# Editing a nanobody against lipoprotein NlpC

The surface that this nanobody covered on NlpC, a lipoprotein from Gammaproteobacteria, consisted mostly of loops, with a helical stretch and a little strand. It offered a mixture of hydroxyl groups, backbone atoms, positive charges and hydrophobic side chains. All structures and binding outcomes described here were computed, not measured.

Target sequence: MNVPLSSSPSFTNVYKEWKGTPYKLGGTTQKGIDCSAFVQVGFADVLNMQLPRTTAEQARKGKWVDIKALKKGDLVFFKTGRRLRHVGIYMGNSEFLHASTSQGVMISNLKNPYWQRTYWQARRITP

Starting nanobody: QVQLVESGGGLVQPGRSLRLSCAASGYTIRLAPLAWYRQAPGKQRELVASITFLNETEYADSVKGRFTISRDNGKNTVYLQMNSLKPEDTAVYYCNVPEDNYWGQGTQVTVSS

Predicted complex (target, then binder):
Amino acid sequence: MNVPLSSSPSFTNVYKEWKGTPYKLGGTTQKGIDCSAFVQVGFADVLNMQLPRTTAEQARKGKWVDIKALKKGDLVFFKTGRRLRHVGIYMGNSEFLHASTSQGVMISNLKNPYWQRTYWQARRITP
Amino acid sequence: QVQLVESGGGLVQPGRSLRLSCAASGYTIRLAPLAWYRQAPGKQRELVASITFLNETEYADSVKGRFTISRDNGKNTVYLQMNSLKPEDTAVYYCNVPEDNYWGQGTQVTVSS
């Protein structure tokens, strides 16, 4: 008996479905989405978890994680302006999945000087 | 391919003004954070001015009140207006797209009597 050919939810599959979706502040759809709404999509699809709508609220959930201890699925947060915060999903190998303001849904690298300089904290959200 | 091309540098006397331009091609700046950096001889490259995707600006203390970063999305161009120039402003100025680590080639600004 063969194992059924069904796709399991994964952050890689969320990326494939949403890649290139443009950024839109306050957006929640594939016509435009912001960073925290995209994280909500990922956690709902992959982990069947509901996260708060805003980056500020998401930044207070779960347990704090040291950057050296990041694991796939951890949330990574950035201070991108005086009141601007940004969030993505760690994918391993210094990569994170997010809705970039300039290029939409994409994978970026924590070793990039901008993302290093703006890095704020990481959180692990577990059931 | 992404290109950032700075222009508007030159030799000027103290107290004068220059406007630097950075034209982007292969990259749309409309919702991008953008920055200007400078590097004087023998010094580390330093952030001069930045602008967020919501057009909030930040400046190095040494240039506040004298320099202004702005963007023109229609021309896909970011600017640095530099007023009241001082010899200390002498440097190569670089345009930068921080999120994707793109840099221009730089334009020289020399402020000298």
């Amino acid at each position: 008996m063969n194992v059924p050919l069904s796709s399991s939810p994964s952050f890689t599959n969320v990326y494939k479905e949403w890649k290139g979706t443009p950024y839109k502040l306050g957006g929640t759809t594939q016509k435009g989405i912001d960073c925290s709404a995209f994280v909500q999509v990922g956690f709902a699809d992959v982990l069947n978890m509901q996260l708060p709508r805003t980056t500020a609220e998401q930044a207070r959930k779960g347990k704090w994680v040291d950057i050296k201890a990041l694991k796939k699925g951890d949330l990574v947060f950035f201070k991108t302006g005086r009141r601007l915060r940004h969030v993505g999903i760690y994918m391993g190998n210094s990569e994170f999945l997010h809705a970039s303001t300039s290029q939409g849904v994409m994978i970026s690298n924590l070793k990039n000087p901008y993302w290093q300089r703006t890095y704020w904290q990481a959180r692990r959200i577990t059931p | 391919q992404v290109q950032l091309v700075e222009s508007g540098g030159g030799l000027v006397q103290p107290g004068r003004s220059l406007r630097l331009s950075c034209a982007a091609s292969g990259y749309t700046i409309r919702l991008a954070p953008l920055a200007w950096y400078r590097q004087a001889p023998g010094k580390q490259r330093e952030l001069v001015a930045s602008i967020t995707f919501l057009n909030e600006t930040e400046y190095a203390d040494s240039v506040k009140g004298r320099f202004t970063i702005s963007r023109d999305n229609g021309k896909n161009t970011v600017y640095l207006q530099m007023n009241s120039l001082k010899p200390e402003d002498t440097a190569v100025y670089y345009c930068n797209v921080p999120e994707d680590n793109y840099w221009g080639q730089g334009t020289q600004v020399t402020v000298s009597s």

Residues are numbered sequentially along each chain, not by an antibody scheme. Each step was applied to the current lead, the best design up to that point, and judged against it.

## 1. Y27V+L31I

In the binder's first binding loop, CDR1, Tyr27 hydrogen-bonded to target Ser102 and rested against Gln103. Binder Leu31 lay against target Thr101 and bonded to it through its own backbone. Given Y27V+L31I, predicted binding dropped sharply.

The variant could not be placed reliably on the target. Losing the tyrosine's ring and hydroxyl may have mattered, but the two edits could not be separated.

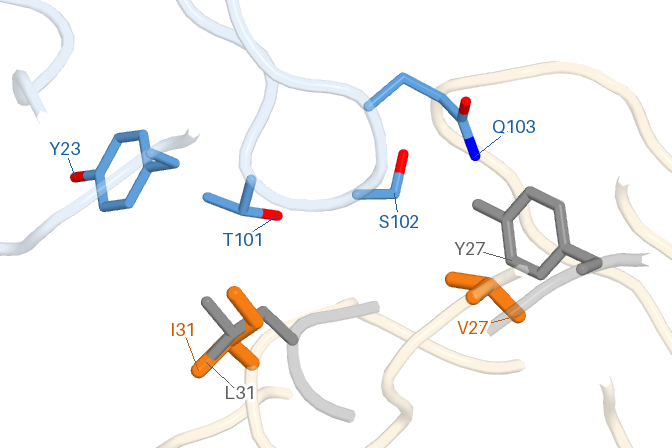
L31I and Y27V, with old side chains in gray, new ones in orange, and target Tyr23, Thr101, Ser102 and Gln103 in blue. Each close-up shows one of several predicted models, with close polar atoms joined by dashes; the text counts only contacts that most of the models share.

## 2. L31F+E58L

Binder Leu31, beside target Thr101, became aromatic, while CDR2's Glu58, salt-bridged to target Arg82, became hydrophobic. With L31F+E58L, the modelled complex seemed far more loosely bound.

No dependable structure emerged. Leucine cannot form a salt bridge, and the ring may have been too bulky for position 31.

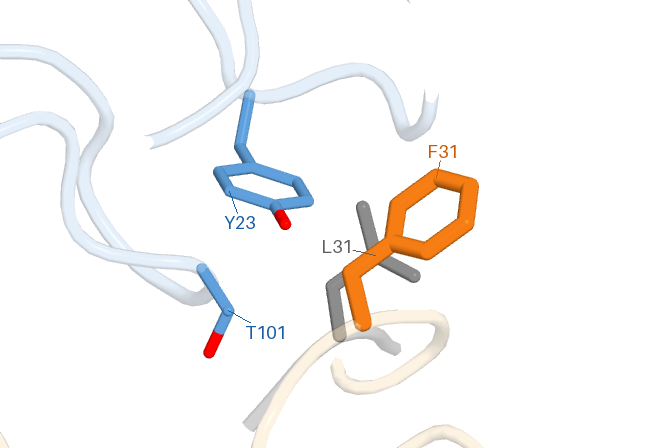
L31F beside target Tyr23 and Thr101.

## 3. L54M+E99D

Binder Leu54 touched target Leu84. In CDR3, Glu99 hydrogen-bonded to target Ser100, Thr101 and Ser102, bonded through its backbone to Asn112 and Trp115, and leaned on Tyr114 and Trp115. L54M+E99D made predicted binding much weaker.

The new contacts were too uncertain to read. Aspartate keeps the charge but is one carbon shorter, so it plausibly could not span that network.

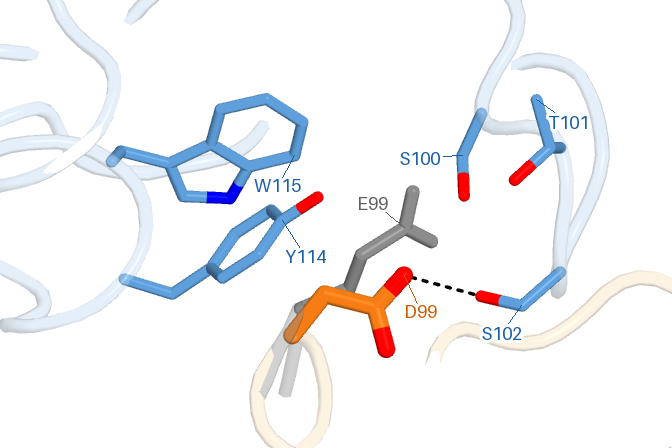
E99D among target Ser100, Thr101, Ser102, Tyr114 and Trp115.

## 4. L31Q+V97L

Binder Leu31 offered target Thr101 a nonpolar side chain, and Val97 in CDR3 had no lasting contact. The L31Q+V97L variant was predicted to bind better and became the current lead.

Gln31 kept leucine's contacts and added hydrogen bonds to the backbone of target Tyr23 and Thr101. Binder Glu99 gained one to the backbone of target Ser102, while the new Leu97 found no steady partner. The glutamine's amide offered a likely explanation, although Leu97 could have helped by shaping its loop.

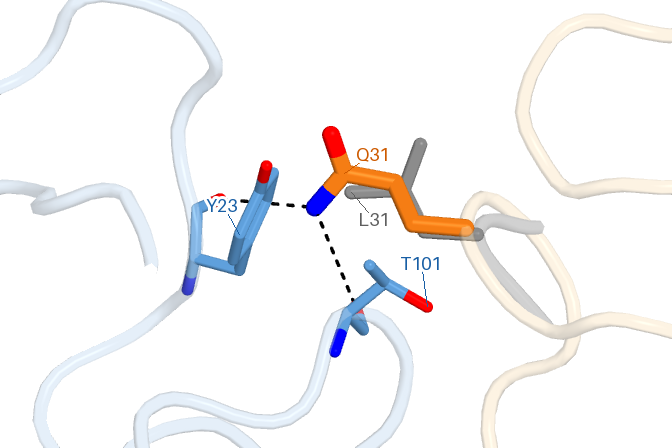
L31Q next to target Tyr23 and Thr101.

## 5. T28S+E58D

Two binder side chains were trimmed: Thr28, which had no stable contact, and Glu58, the partner of target Arg82. Should T28S+E58D be adopted, the prediction ran, the target would be held more tightly. Both edits joined the current lead.

Neither new residue engaged the target steadily. However, binder Glu56 settled against target Arg82, and binder Gln31 formed a backbone-to-backbone bond with target Ser102. The salt bridge from position 58 was apparently dispensable, perhaps because the loops readjusted.

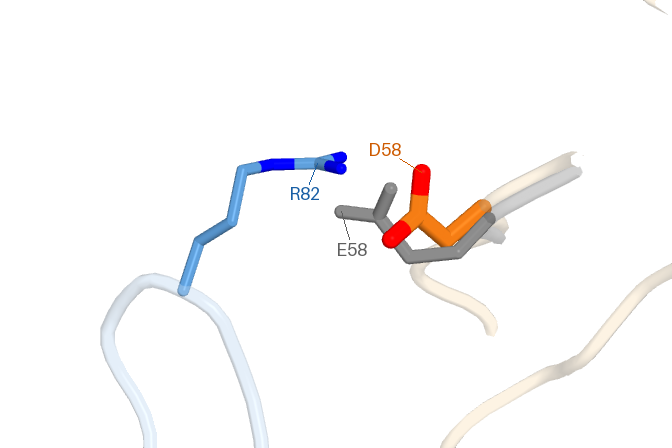
E58D with target Arg82.

## 6. T57V+E99T

Binder Thr57 bonded through its backbone to target Arg82, while binder Glu99 linked target Ser100 and Ser102 with Asn112, Tyr114 and Trp115. For T57V+E99T, the model expected binding to fall steeply.

Val57 preserved the backbone bond. Thr99 still reached target Ser102 and both rings, but lost the bonds to Ser100, Asn112 and Trp115. The contacts gained in step 5 also vanished, though binder Glu56 now met target Leu84. Threonine was probably too short for position 99.

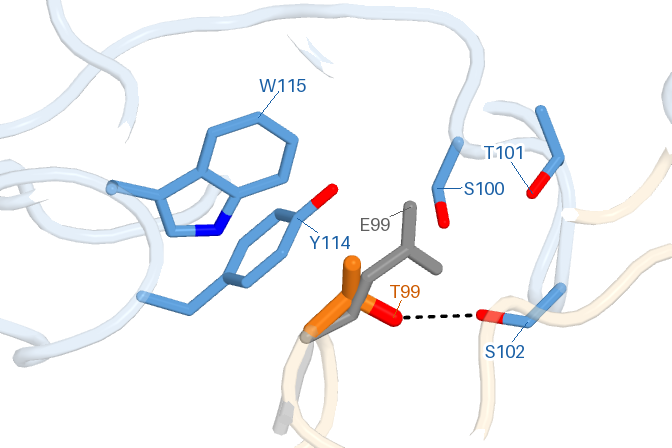
E99T among target Ser100, Thr101, Ser102, Tyr114 and Trp115.

## 7. A32G+L54F

Binder Ala32 grazed target Thr101 and Ser102, and binder Leu54 nestled against target Leu25 and Leu84. Computed binding, given A32G+L54F, dropped a long way.

No trustworthy arrangement was found. Glycine may have loosened CDR1, or phenylalanine may have crowded the target's leucines.

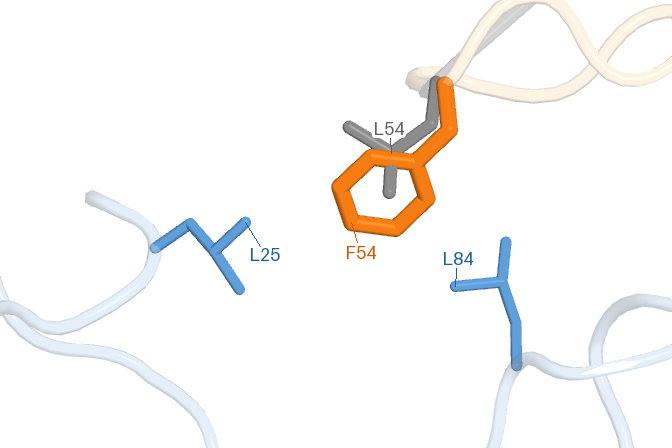
L54F laid onto the earlier design's pose, near target Leu25 and Leu84.

## 8. D100P+N101F

In CDR3, Asp100 brushed target Ser102, Gln103, Met106 and Asn112, while binder Asn101 skimmed target Asn112 and Pro113. With D100P+N101F, the predicted complex seemed much looser.

Its geometry remained uncertain. Proline restricts the backbone and might have disturbed the binder's adjacent Glu99, though the added ring could also have been responsible.

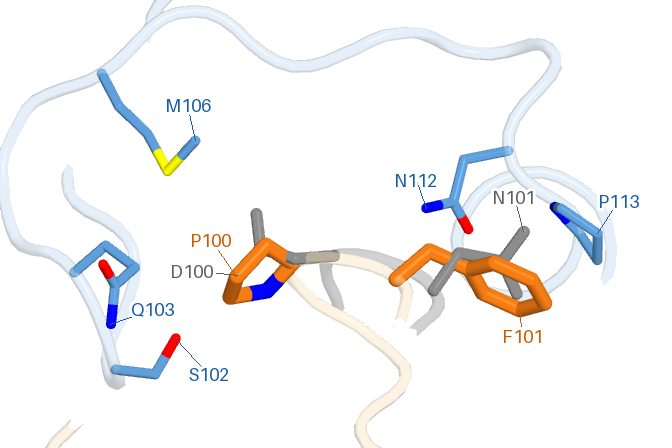
D100P and N101F laid onto the earlier design's pose, with target Ser102, Gln103, Met106, Asn112 and Pro113.

## 9. F53W+E99D

CDR2's Phe53, which sat against target Tyr23, Leu84 and Thr101, was enlarged. Binder Glu99, bonded to target Ser100 and Ser102, was shortened. F53W+E99D made modelled binding weaker.

Trp53 lost contact with target Leu84. Asp99 lost the bond to target Ser100 but kept its other partners, and binder Asp100 gained a bond to target Ser102. Either loss could have accounted for the decline.

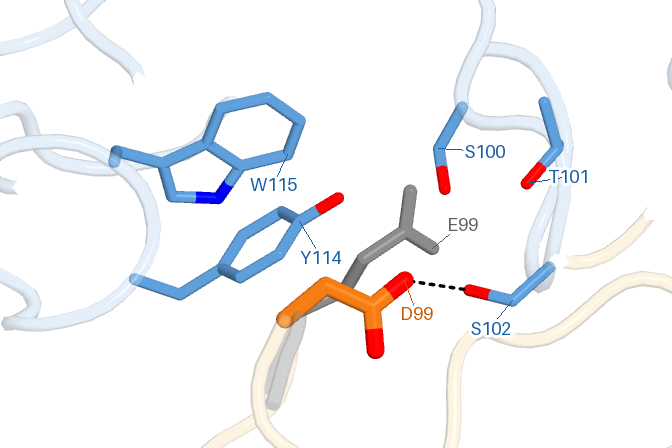
E99D facing target Ser100, Thr101, Ser102, Tyr114 and Trp115.

## 10. Q31K+D100S

Binder Gln31 bonded to target Tyr23, Thr101 and Ser102, whereas binder Asp100 made only glancing contacts around target Gln103. The Q31K+D100S variant was expected to bind far worse.

Lys31 retained the bonds to target Tyr23 and Thr101, but lost the close fit against Thr101 and the bond to Ser102. Binder Ser100 only grazed target Gln103. This suggested that fit mattered at position 31 alongside hydrogen bonding, although the serine may have shared the blame.

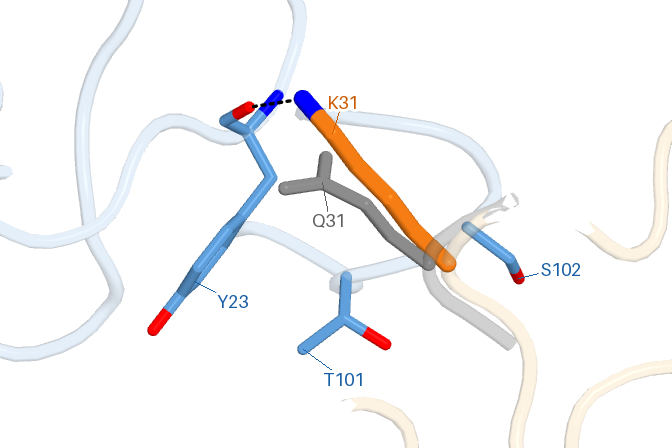
Q31K beside target Tyr23, Thr101 and Ser102.

## 11. Y27F+Q31S

Binder Tyr27 hydrogen-bonded to target Ser102 and lay against it and Gln103. Binder Gln31 reached across to the backbone of target Tyr23. Were Y27F+Q31S adopted, the target was predicted to be held much more weakly.

Phe27 made only faint contact with target Ser102, which binder Ala32 now pressed against. Ser31 kept its hold on target Thr101 but lost the bonds to Tyr23 and Ser102, suggesting that serine lacked the reach.

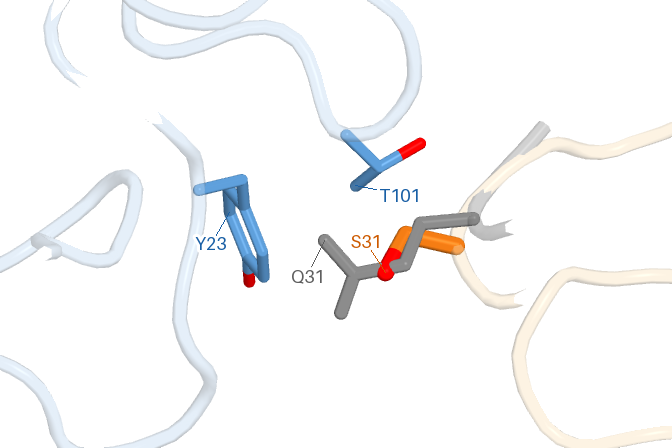
Q31S near target Tyr23 and Thr101.

## 12. L54V

Binder Leu54, in contact with target Leu25 and Leu84, was shortened. For L54V, the model expected binding to rise, and the edit entered the current lead.

Val54 kept only the contact with target Leu84, and binder Gln31 lost its backbone bond to target Ser102. The contacts therefore did not explain the gain, though a compact side chain may have fitted with less strain.

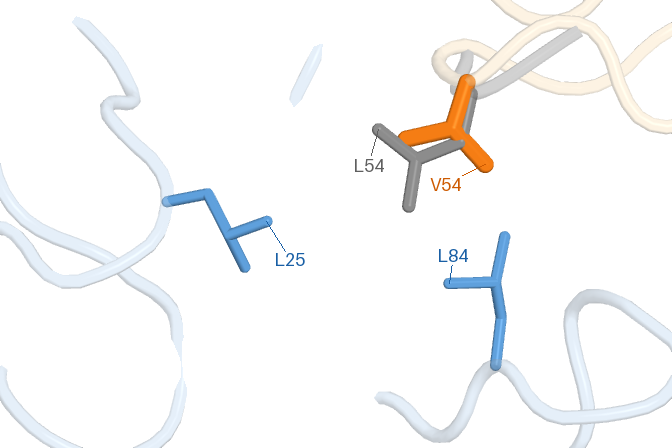
L54V with target Leu25 and Leu84.

## 13. Y27F+D100M

Binder Tyr27 still engaged target Ser102 and Gln103, and binder Asp100 lay at the fringe of target Ser102, Gln103, Met106 and Asn112. Given Y27F+D100M, predicted binding rose, making this the current lead.

Met100 settled against target Gln103 and Met106. Binder Gln31 and Asn101 gained close contacts with target Tyr23 and Pro113, respectively. These gains apparently outweighed Phe27's fainter contacts and the loss of a bond from binder Glu99 to target Thr101. Flexible, nonpolar methionine plausibly suited this patch better than a carboxylate, but neither edit was tested alone. Because Y27F was tolerated here, Q31S became the likelier culprit in step 11.

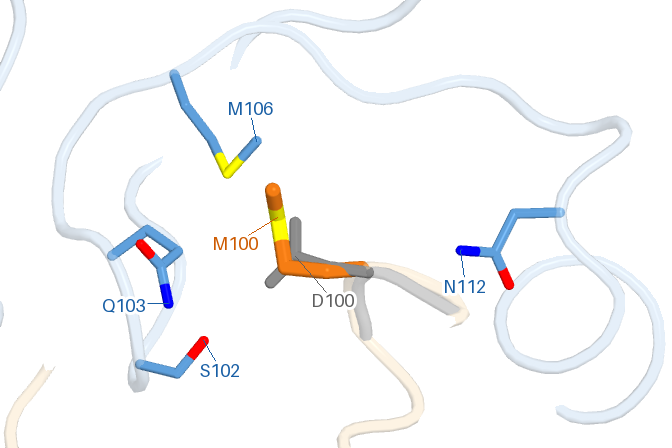
D100M among target Ser102, Gln103, Met106 and Asn112.

## 14. Q31H+E56N

Binder Gln31 fitted against and bonded to target Tyr23 and Thr101. Binder Glu56 by now lay along target Arg82, forming a salt bridge and bonding to its backbone. With Q31H+E56N, the computed complex seemed far less tightly bound.

His31 kept only its backbone bond to target Thr101, and Asn56 scarcely reached target Arg82. Both the amide at 31 and the charge at 56 were probably missed.

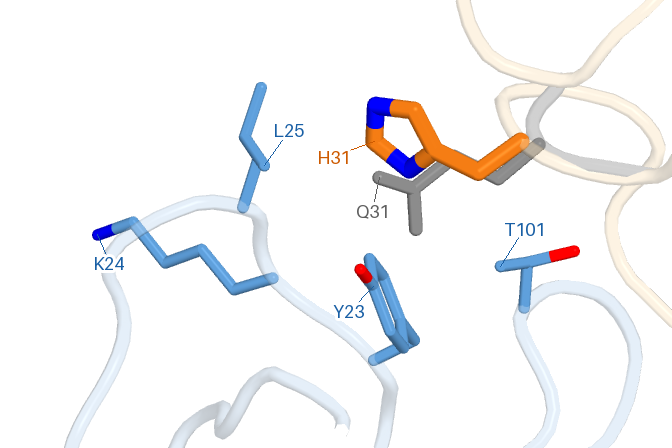
Q31H near target Tyr23, Lys24, Leu25 and Thr101.

## 15. S28R

Binder Ser28 made only light contact with target Ser102. S28R made predicted binding weaker.

Arg28 found no lasting partner, while binder Glu56 gained contact with target Gly81 and binder Glu99 regained its bond to target Thr101. These contacts did not account for the decline.

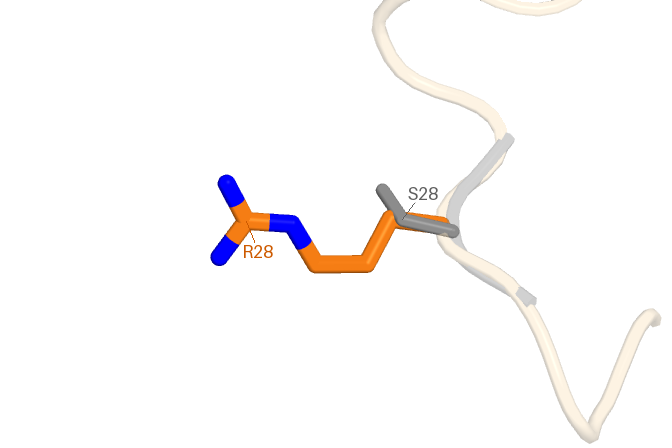
S28R, with no target residue close enough to be drawn.

## 16. T57S+E99T

Binder Thr57 held its backbone bond to target Arg82, and binder Glu99 still connected the target's Ser100 loop with the region around Trp115. The T57S+E99T variant bound far worse in the prediction.

It had no reliable placement. E99T had now fared badly alongside two different edits, pointing to position 99 without isolating it.

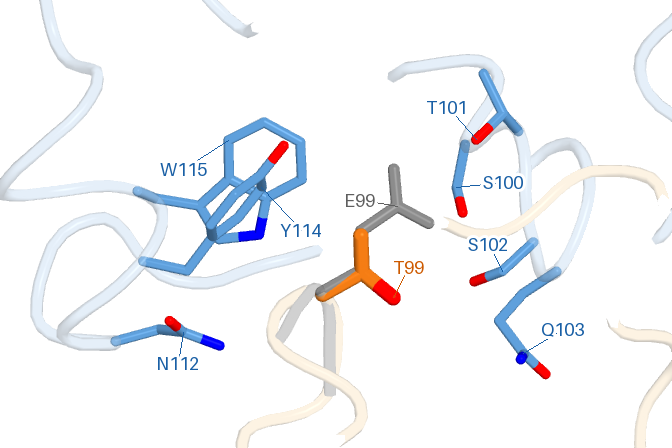
E99T laid onto the earlier design's pose, with target Ser100 to Gln103, Asn112, Tyr114 and Trp115.

## 17. L97H

Binder Leu97 only skimmed target Ser102 and Gln103. Should L97H be adopted, the model indicated, the target would be held far more weakly.

His97 was just as peripheral, but binder Gln31, Ala32 and Pro98 each lost an interaction, with target Tyr23, Ser102 and Asn112 respectively. Binder Gln31 did gain a bond to the backbone of target Thr101. Leucine may have supported CDR1 and CDR3 in a way that polar histidine could not.

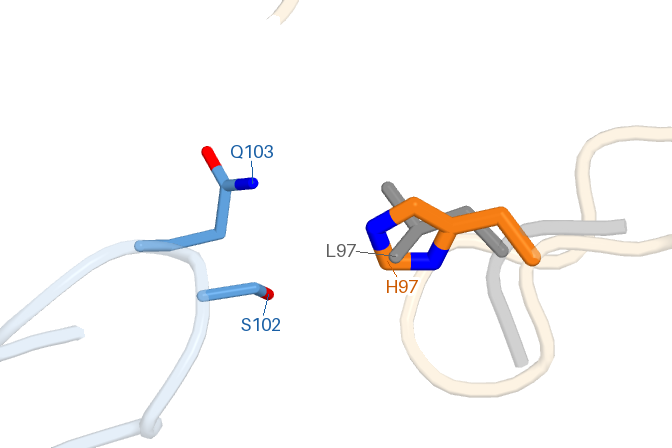
L97H near target Ser102 and Gln103.

## 18. F53Y

Binder Phe53 rested on target Tyr23, Leu84 and Thr101. For F53Y, the model expected binding to hold about level, and the current lead kept phenylalanine.

Tyr53 preserved those contacts and added a hydrogen bond to target Tyr23. That bond may merely have repaid the cost of taking the hydroxyl out of water.

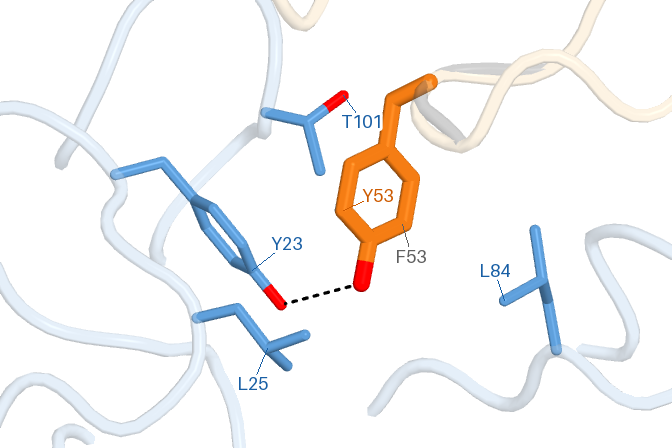
F53Y among target Tyr23, Leu25, Leu84 and Thr101.

## The final design and what the target favors

The best design came from step 13 and carried Y27F+T28S+L31Q+L54V+E58D+V97L+D100M. It was predicted to bind far better than the starting nanobody, with a confidently modelled interface.

Final sequence: QVQLVESGGGLVQPGRSLRLSCAASGFSIRQAPLAWYRQAPGKQRELVASITFVNETDYADSVKGRFTISRDNGKNTVYLQMNSLKPEDTAVYYCNLPEMNYWGQGTQVTVSS

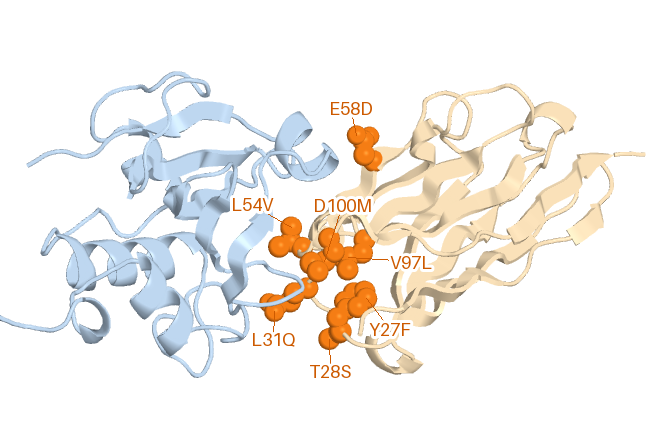
The whole final complex, with the target in pale blue, the binder in pale orange, and side chains that differ from the start as orange spheres.

The predictions favored polar side chains of suitable reach at two binder positions. Glutamine at 31 bonded to the backbone of target Tyr23 while fitting against Thr101. Glutamate at 99 tied target Ser100 and Ser102 to Asn112, Tyr114 and Trp115. Target Arg82 was served by an acid at binder position 56 and the backbone at 57, with no need for a salt bridge from 58.

Around these, the predictions favored hydrophobic residues of moderate size: phenylalanine or tyrosine at binder position 53 and valine at 54 against target Leu84, methionine at 100 against target Gln103 and Met106, and leucine at 97, probably as loop support.

They disfavored histidine at binder position 97 and arginine at 28. On the less direct evidence of paired edits, they also argued against shortening Glu99, replacing Gln31, neutralizing Glu56, enlarging 53 to tryptophan or 54 to phenylalanine, and putting proline at 100. An extra hydrogen bond alone did not ensure better predicted binding.